# Side-chain preferences at a nanobody interface with RecX

A glutamate on one helix of the *Pseudoalteromonas* regulatory protein RecX anchors an acidic patch flanked by hydrophobic side chains. A 125-residue nanobody is modelled against this site and edited in successive rounds, each variant being compared with the best so far, the working design. All structures and binding effects described here are computed rather than measured.

Target sequence: MDEALQKKLKNYVLWLLGHQEYSRRELAQKLQQKEATPEFIEALLDWCEEHNFINEQRYIEGFVRRHIAKKHGLKRIQSEAMGKRIDRTLLESVIESFEIDWFELAQDAYLKKYSNSQDDFDHKEKAKRVRYLMYRGFSYEQIDFAMQAQ

Starting nanobody: QVQLVESGGGLVQAGGSLRLSCAASGSTFSLGAMGWYRQAPGKQRELVAAINISGRTYYADSVKGRFTISRGNAKNTVYLQMNSLSVEDTAVYYCAARDRDNGDYRHNEESMAYWGQGTQVTVSS

Modelled complex:
Amino acid sequence: MDEALQKKLKNYVLWLLGHQEYSRRELAQKLQQKEATPEFIEALLDWCEEHNFINEQRYIEGFVRRHIAKKHGLKRIQSEAMGKRIDRTLLESVIESFEIDWFELAQDAYLKKYSNSQDDFDHKEKAKRVRYLMYRGFSYEQIDFAMQAQ
Amino acid sequence: QVQLVESGGGLVQAGGSLRLSCAASGSTFSLGAMGWYRQAPGKQRELVAAINISGRTYYADSVKGRFTISRGNAKNTVYLQMNSLSVEDTAVYYCAARDRDNGDYRHNEESMAYWGQGTQVTVSS
């Protein structure tokens, strides 16, 4: 690769990083789409890691925070992380360090969706609401807490 | 603006017991997790115990089995029952609470929005 292309790709990566966090894998894919050689990709991303422009733990922390802001439960976060090929051990370490109150989160997810205070509804409606919270990644224990604490 | 006020600190003999209380007051507020932290002279502040809104509790290893955190019915008050005290428990004890509306859902030290002034616990041998 010539020096002009190398400089252009370095500026491209820095421009991306100015907008959000990226994983090493995500940046490698974007550079491959720009036809960067594997040797250049490795060198540029090593340089990014060395200067802390990318950091896998910081990326995963942001990923978890975004899902918590969307009120997703643990099962949903783990599923989405698999799709992004996030390291499972590092994900578990980050989630543990956050000490998240999954019960409070489930309650707020329920109230956001079902803002009325109706406390008596049929078994079909209850099952529908349970399925919604299951889809968001909450456990039955967390769902029971969320629906009873009104 | 929420204010946390600790009470129940003081001087106690080793092997003794002490009960700390913390009450939240102020304008309209919603509290998440509440907890107790302590700082001995020359040491970093450390978690002692925390309790979330579902009633789940968390303890430092050094106090497990000796200390019990609990929360009042109105959830604006937190208590720490301290049994089998030793000189290593001597510290300033701080009450802390998370703002439930901040969207954080954590109960670690970084998530605590409100802190009391602290109350001294001194354990004599």

Numbering is sequential along each chain and follows no antibody scheme. The glutamate, target E104, initially forms salt bridges with R98 and R100 in the binder's CDR3 loop. Further along that loop, Y105 lies against target I68, E104, L105 and D108, while CDR2 covers target F103 and F145.

## The target loop and adjoining helix

In round 1, the binder with H107Y should bind more avidly than the starting design. In CDR3, histidine contacts only target E99. Tyrosine keeps the backbone pairing with E99, extends it to F98, hydrogen-bonds to D101 and E104, and rests on D101. This wider reach may outweigh the packing lost by binder N52 and I53. The edit is kept.

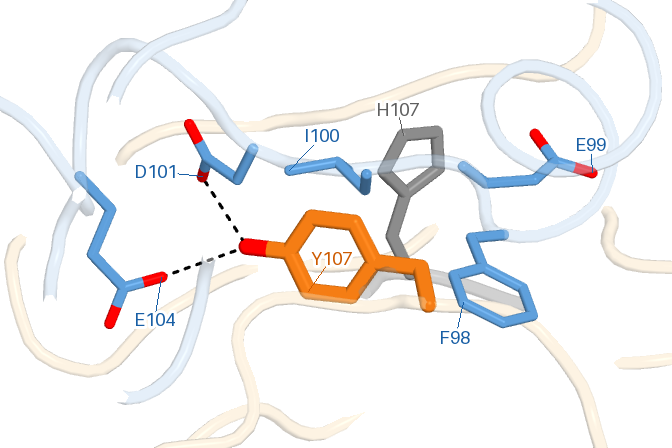
H107Y beside target F98, E99, D101 and E104, with the old side chain gray, the new one orange and target residues blue. Only one of the repeated predictions is pictured each time, with dashes for its possible hydrogen bonds; only those that persist from model to model count as bonds in the text.

Round 2 introduces N52L, which plausibly improves predicted binding. This CDR2 position moves from target E104 to D101. Binder I53 regains E104, S54 trades a hydrogen bond to Q107 for contact with F103, and R56 pairs with E141. A nonpolar side chain may seat the loop better, and leucine is carried forward.

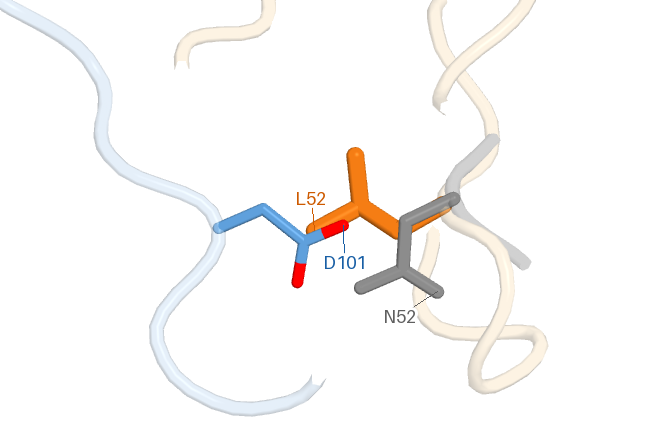
N52L near target D101, with the old binder superposed on the new pose.

In round 3, Y105H leaves predicted binding about as it was. Histidine loses target I68 but retains the backbone bond to D101, the packing against E104, L105 and D108, and the hydrogen bond to D108. Another ring with a hydrogen-bond donor apparently serves equally well. The working design keeps tyrosine.

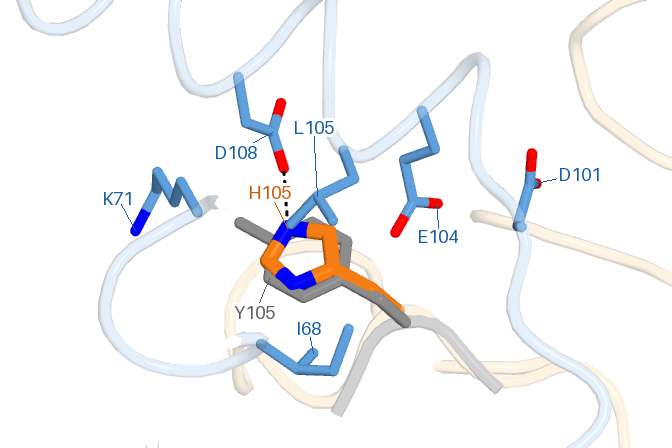
Y105H among target I68, D101, E104, L105 and D108.

With N108F, in round 4, the binder is predicted to underperform the working design. The CDR3 asparagine hydrogen-bonds to the backbone of target F98 and leans on E99, whereas phenylalanine only grazes E99. Binder R106 picks up a bond to F98, seemingly too little compensation. Asparagine stays.

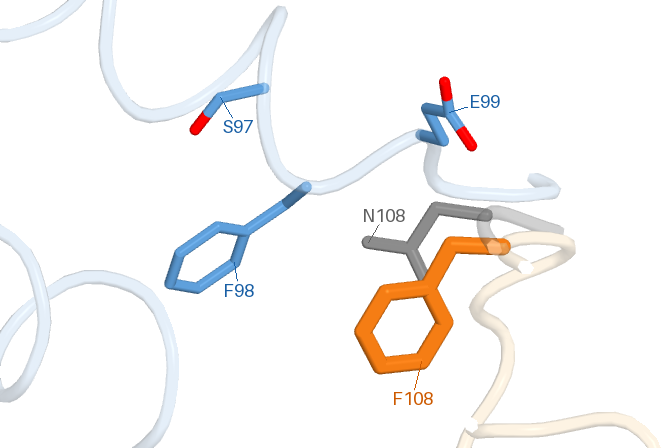
N108F beside target S97, F98 and E99.

In round 5, L52R is predicted to weaken binding greatly and is dropped. Leucine rests against target D101, but the arginine variant cannot be placed reliably, so its contacts offer no explanation. A nearby acid does not guarantee that a positive charge will help.

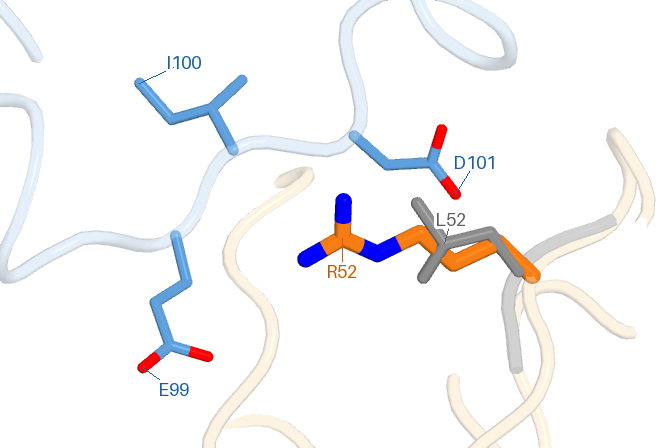
L52R near target E99, I100 and D101.

## The flanks of the acidic patch

For G103L, in round 6, the prediction is better binding. This CDR3 glycine has no persistent target contact, and leucine merely brushes target I68. The hydrogen bond to the target F98 backbone passes from binder N108 to R106. These contacts do not clearly explain the gain, although replacing glycine may restrain the loop. The edit joins the working design.

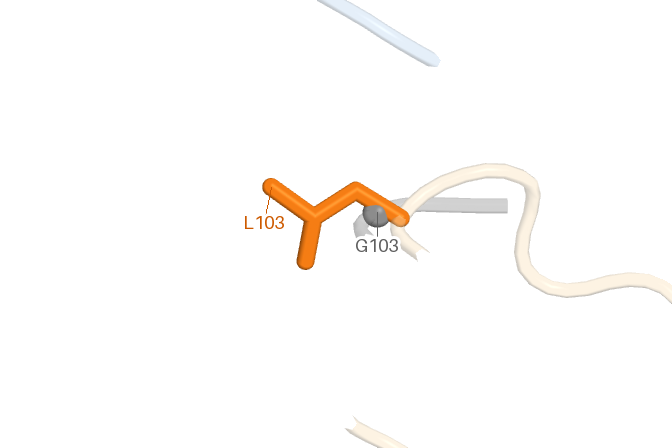
G103L, with no target residue close enough to be drawn.

Round 7 applies L52R to the updated working design, and the variant should bind far less avidly. Leucine's contact with target D101 again gives way to an uncertain binding mode, so the change in CDR3 does not rescue arginine. Leucine remains.

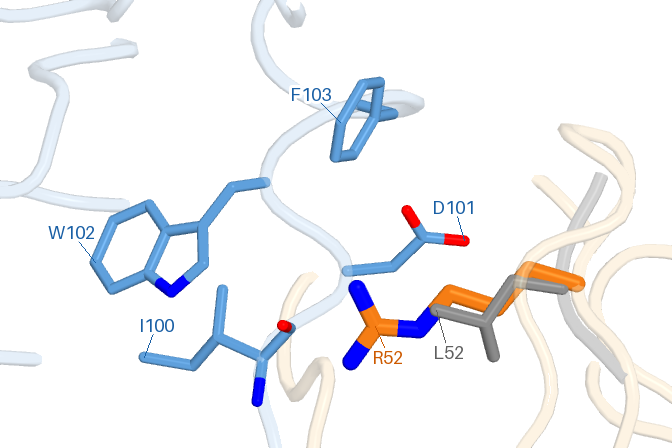
L52R superposed on the earlier design's pose, near target I100, D101, W102 and F103.

## The helical face and its borders

With R100S, in round 8, much weaker binding is expected. The binder's arginine forms salt bridges with target E104 and D108 and hydrogen-bonds to Q107, while serine scarcely reaches E104. Both length and positive charge probably matter for spanning this helical turn. Arginine is retained.

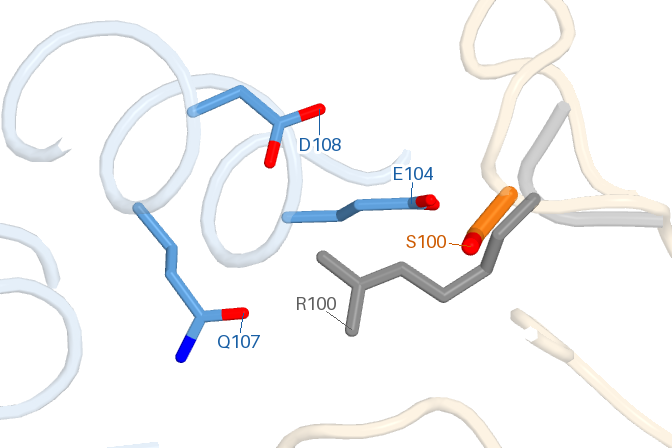
R100S facing target E104, Q107 and D108.

The computed effect of R106G, in round 9, is to reduce binding. The CDR3 arginine sits near the like charge of target R65, but it also lies against F98 and bonds to its backbone. Glycine only skims F98, E99 and I100. Lost contact and added flexibility may outweigh both the relief of repulsion and a new bond from binder N108 to the target S97 backbone. The edit is discarded.

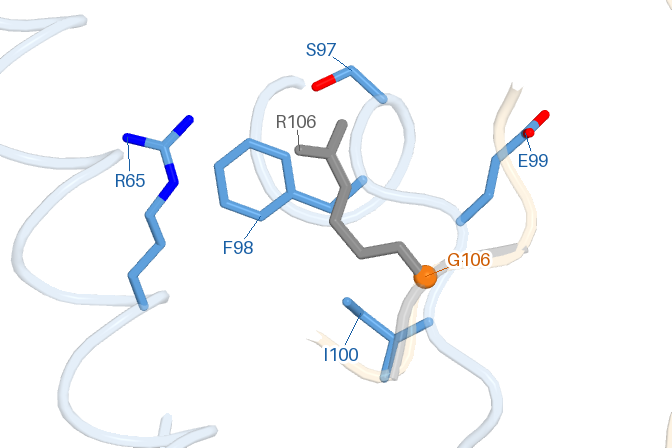
R106G near target R65 and S97 through I100.

With S54I, in round 10, the binder is predicted to fall far short of the working design. The CDR2 serine fits against target F103 and F145, and no dependable pose emerges with isoleucine. Those rings might seem to invite a hydrophobic partner, but there may be no room for a branched one. Serine stays.

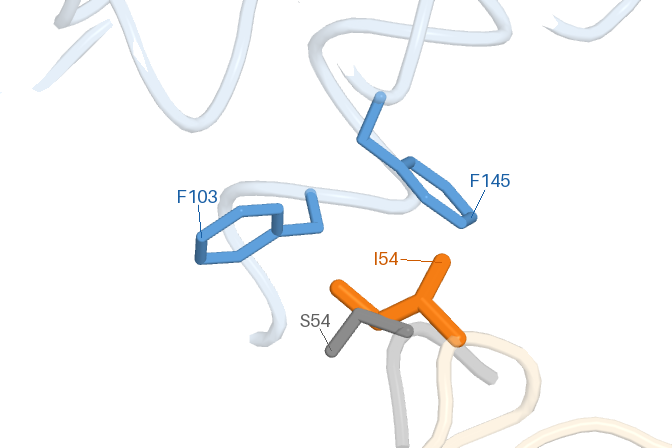
S54I superposed on the earlier design's pose, beside target F103 and F145.

In round 11, R98E is predicted to weaken binding sharply and is rejected. Binder R98 forms a salt bridge with target E104, so reversing its charge would set acid against acid. Repulsion is a likely cause, although the variant's placement is too uncertain to show it.

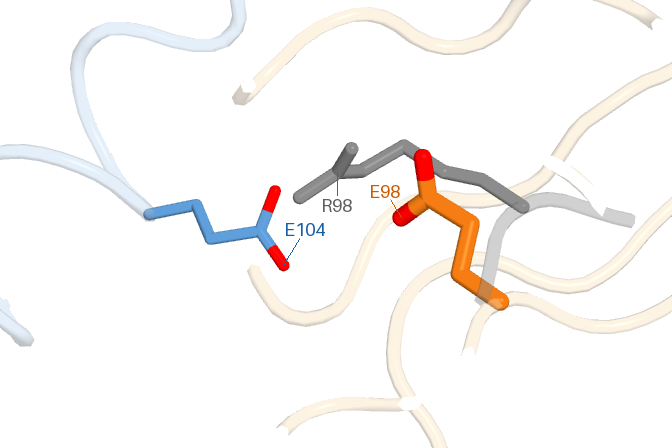
R98E opposite target E104.

## The surface around target D101, E104 and D108

For L52K, in round 12, the prediction is far worse binding. Lysine still touches target D101 and adds a hydrogen bond to the E99 backbone, and CDR3 gains some packing. However, binder R100 loses its salt bridge to target E104, R56 leaves F103, and Y105 leaves I68. The local gain appears to come at the expense of the wider interface, and leucine is kept.

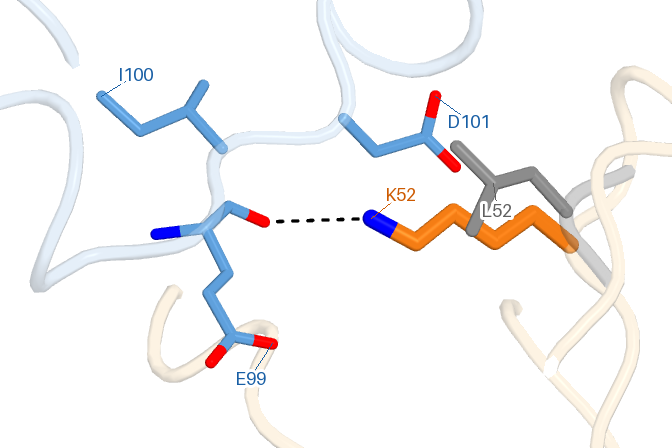
L52K beside target E99, I100 and D101.

In round 13, the binder with Y105I should bind far less avidly than the working design. Isoleucine preserves the backbone bond to target D101 and packing against I68, E104 and L105, but loses D108 altogether. Binder R106 also loses its bond to target F98, and Y107 its packing on D101. Hydrophobic bulk alone seems insufficient, and the edit is set aside.

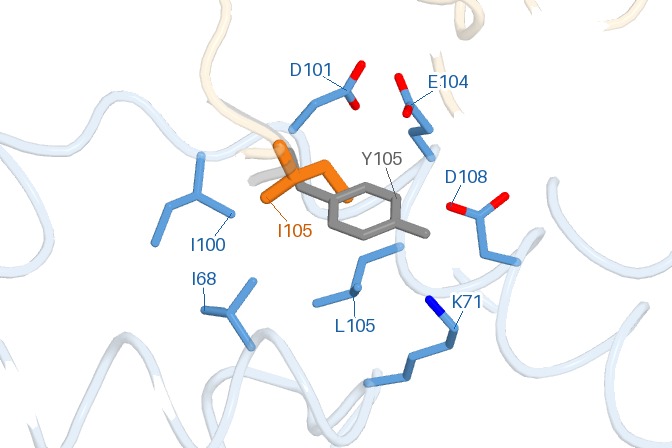
Y105I among target I68, D101, E104, L105 and D108.

With G32R, in round 14, binding is expected to stay about the same. The CDR1 glycine hardly meets target E104, whereas arginine lies against it in a salt bridge. Binder R100 meanwhile loses its hold on E104 and Q107, suggesting that one arginine simply displaces another. The working design keeps glycine.

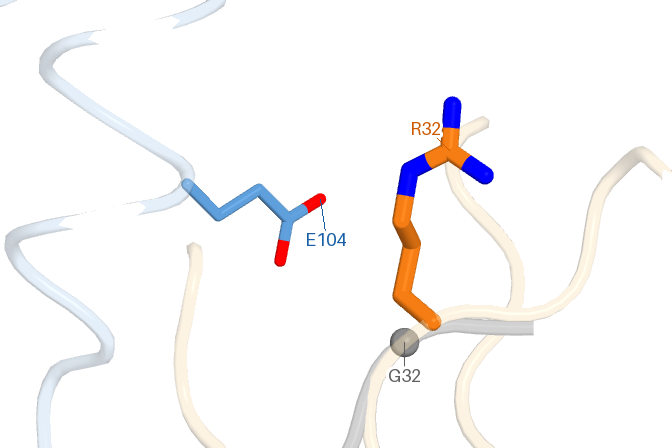
G32R next to target E104.

The computed effect of Y105F, in round 15, is a large loss of binding. Phenylalanine keeps tyrosine's packing and backbone bond, and only the hydrogen bond to target D108 disappears. Because the edit removes just the hydroxyl, it points strongly to the value of that bond. Tyrosine is retained.

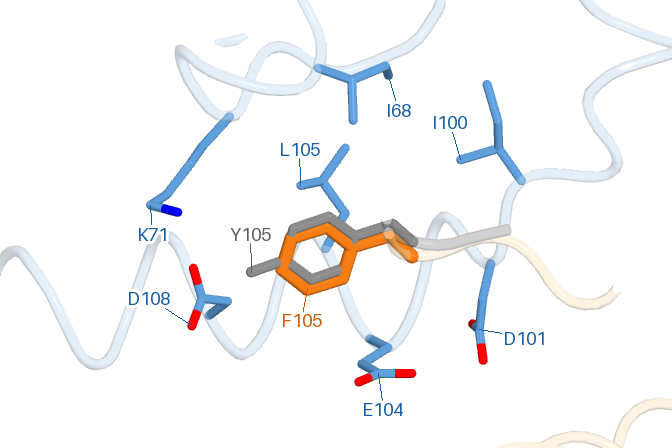
Y105F with target I68, D101, E104, L105 and D108.

With L52S, in round 16, the binder is predicted to underperform the working design by a wide margin. The variant has no well-defined pose to compare with leucine's packing on target D101. Since a small polar residue fares poorly, as long charged ones do, leucine's size and nonpolar surface may both matter. The edit is not adopted.

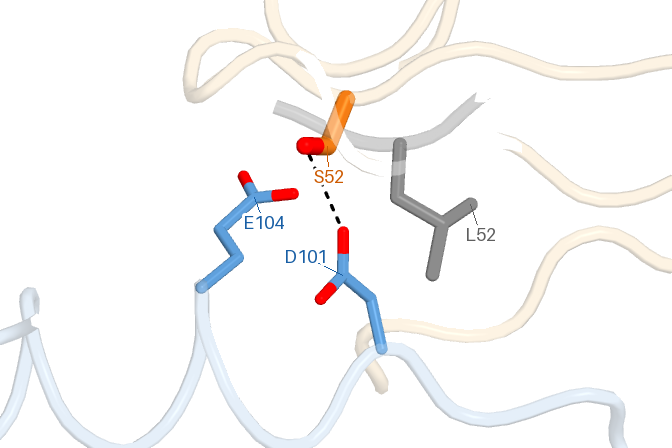
L52S near target D101 and E104.

In round 17, Y105N is predicted to weaken binding severely. Asparagine hydrogen-bonds to target K71, E104 and D108 and keeps the D101 backbone bond, but packs only against L105. A bond to D108 thus appears insufficient without a ring's broad contact, and tyrosine stays.

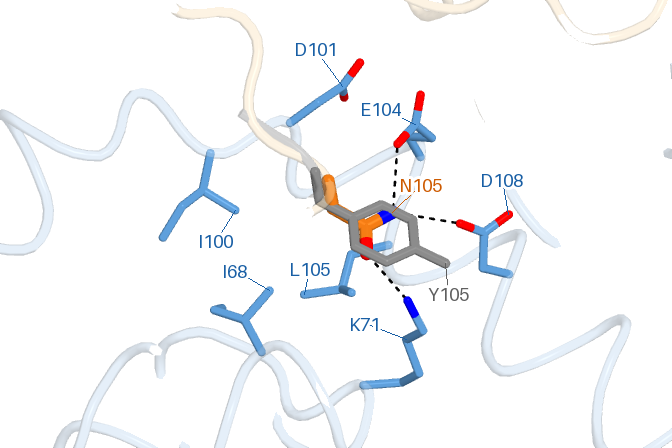
Y105N among target K71, D101, E104, L105 and D108.

## The whole interface

The best design overall is that of round 6, N52L+G103L+H107Y. It is predicted to bind far better than the start, with a confidently modelled interface.

Final sequence: QVQLVESGGGLVQAGGSLRLSCAASGSTFSLGAMGWYRQAPGKQRELVAAILISGRTYYADSVKGRFTISRGNAKNTVYLQMNSLSVEDTAVYYCAARDRDNLDYRYNEESMAYWGQGTQVTVSS

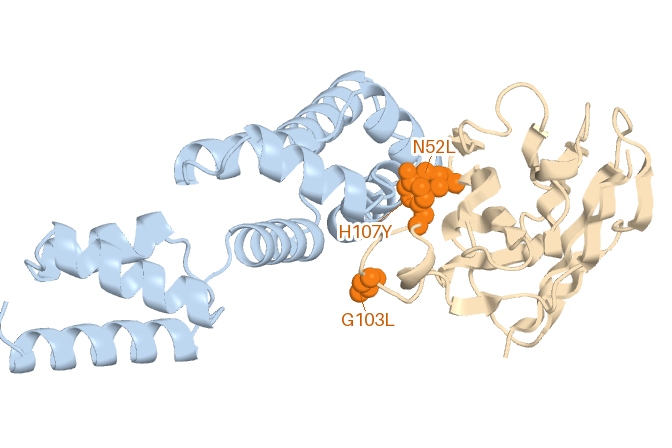
The final complex, with the target pale blue, the binder pale orange and side chains that differ from the start as orange spheres.

The predictions favor a binder that meets the acidic helix with arginines at positions 98 and 100, the first pairing with target E104 and the second spanning E104, Q107 and D108. Binder position 105 needs both a ring and a hydrogen-bond donor for D108, as tyrosine or histidine provides. Along target F98 to D101, the preferred binder residues are R106, Y107 and N108, and leucine at binder position 103 helps for less evident reasons. In CDR2, the predictions favor leucine at 52 against target D101 and a small serine at 54 against F103 and F145.

The edits to avoid in the binder are charged or small polar residues at 52, branched bulk at 54, an acid at 98, truncation at 100 or 106, loss of either ring or donor at 105, and phenylalanine at 108. Although the site is acidic, extra positive charge at 32 or 52 brings no predicted gain, perhaps because it disturbs pairings already in place.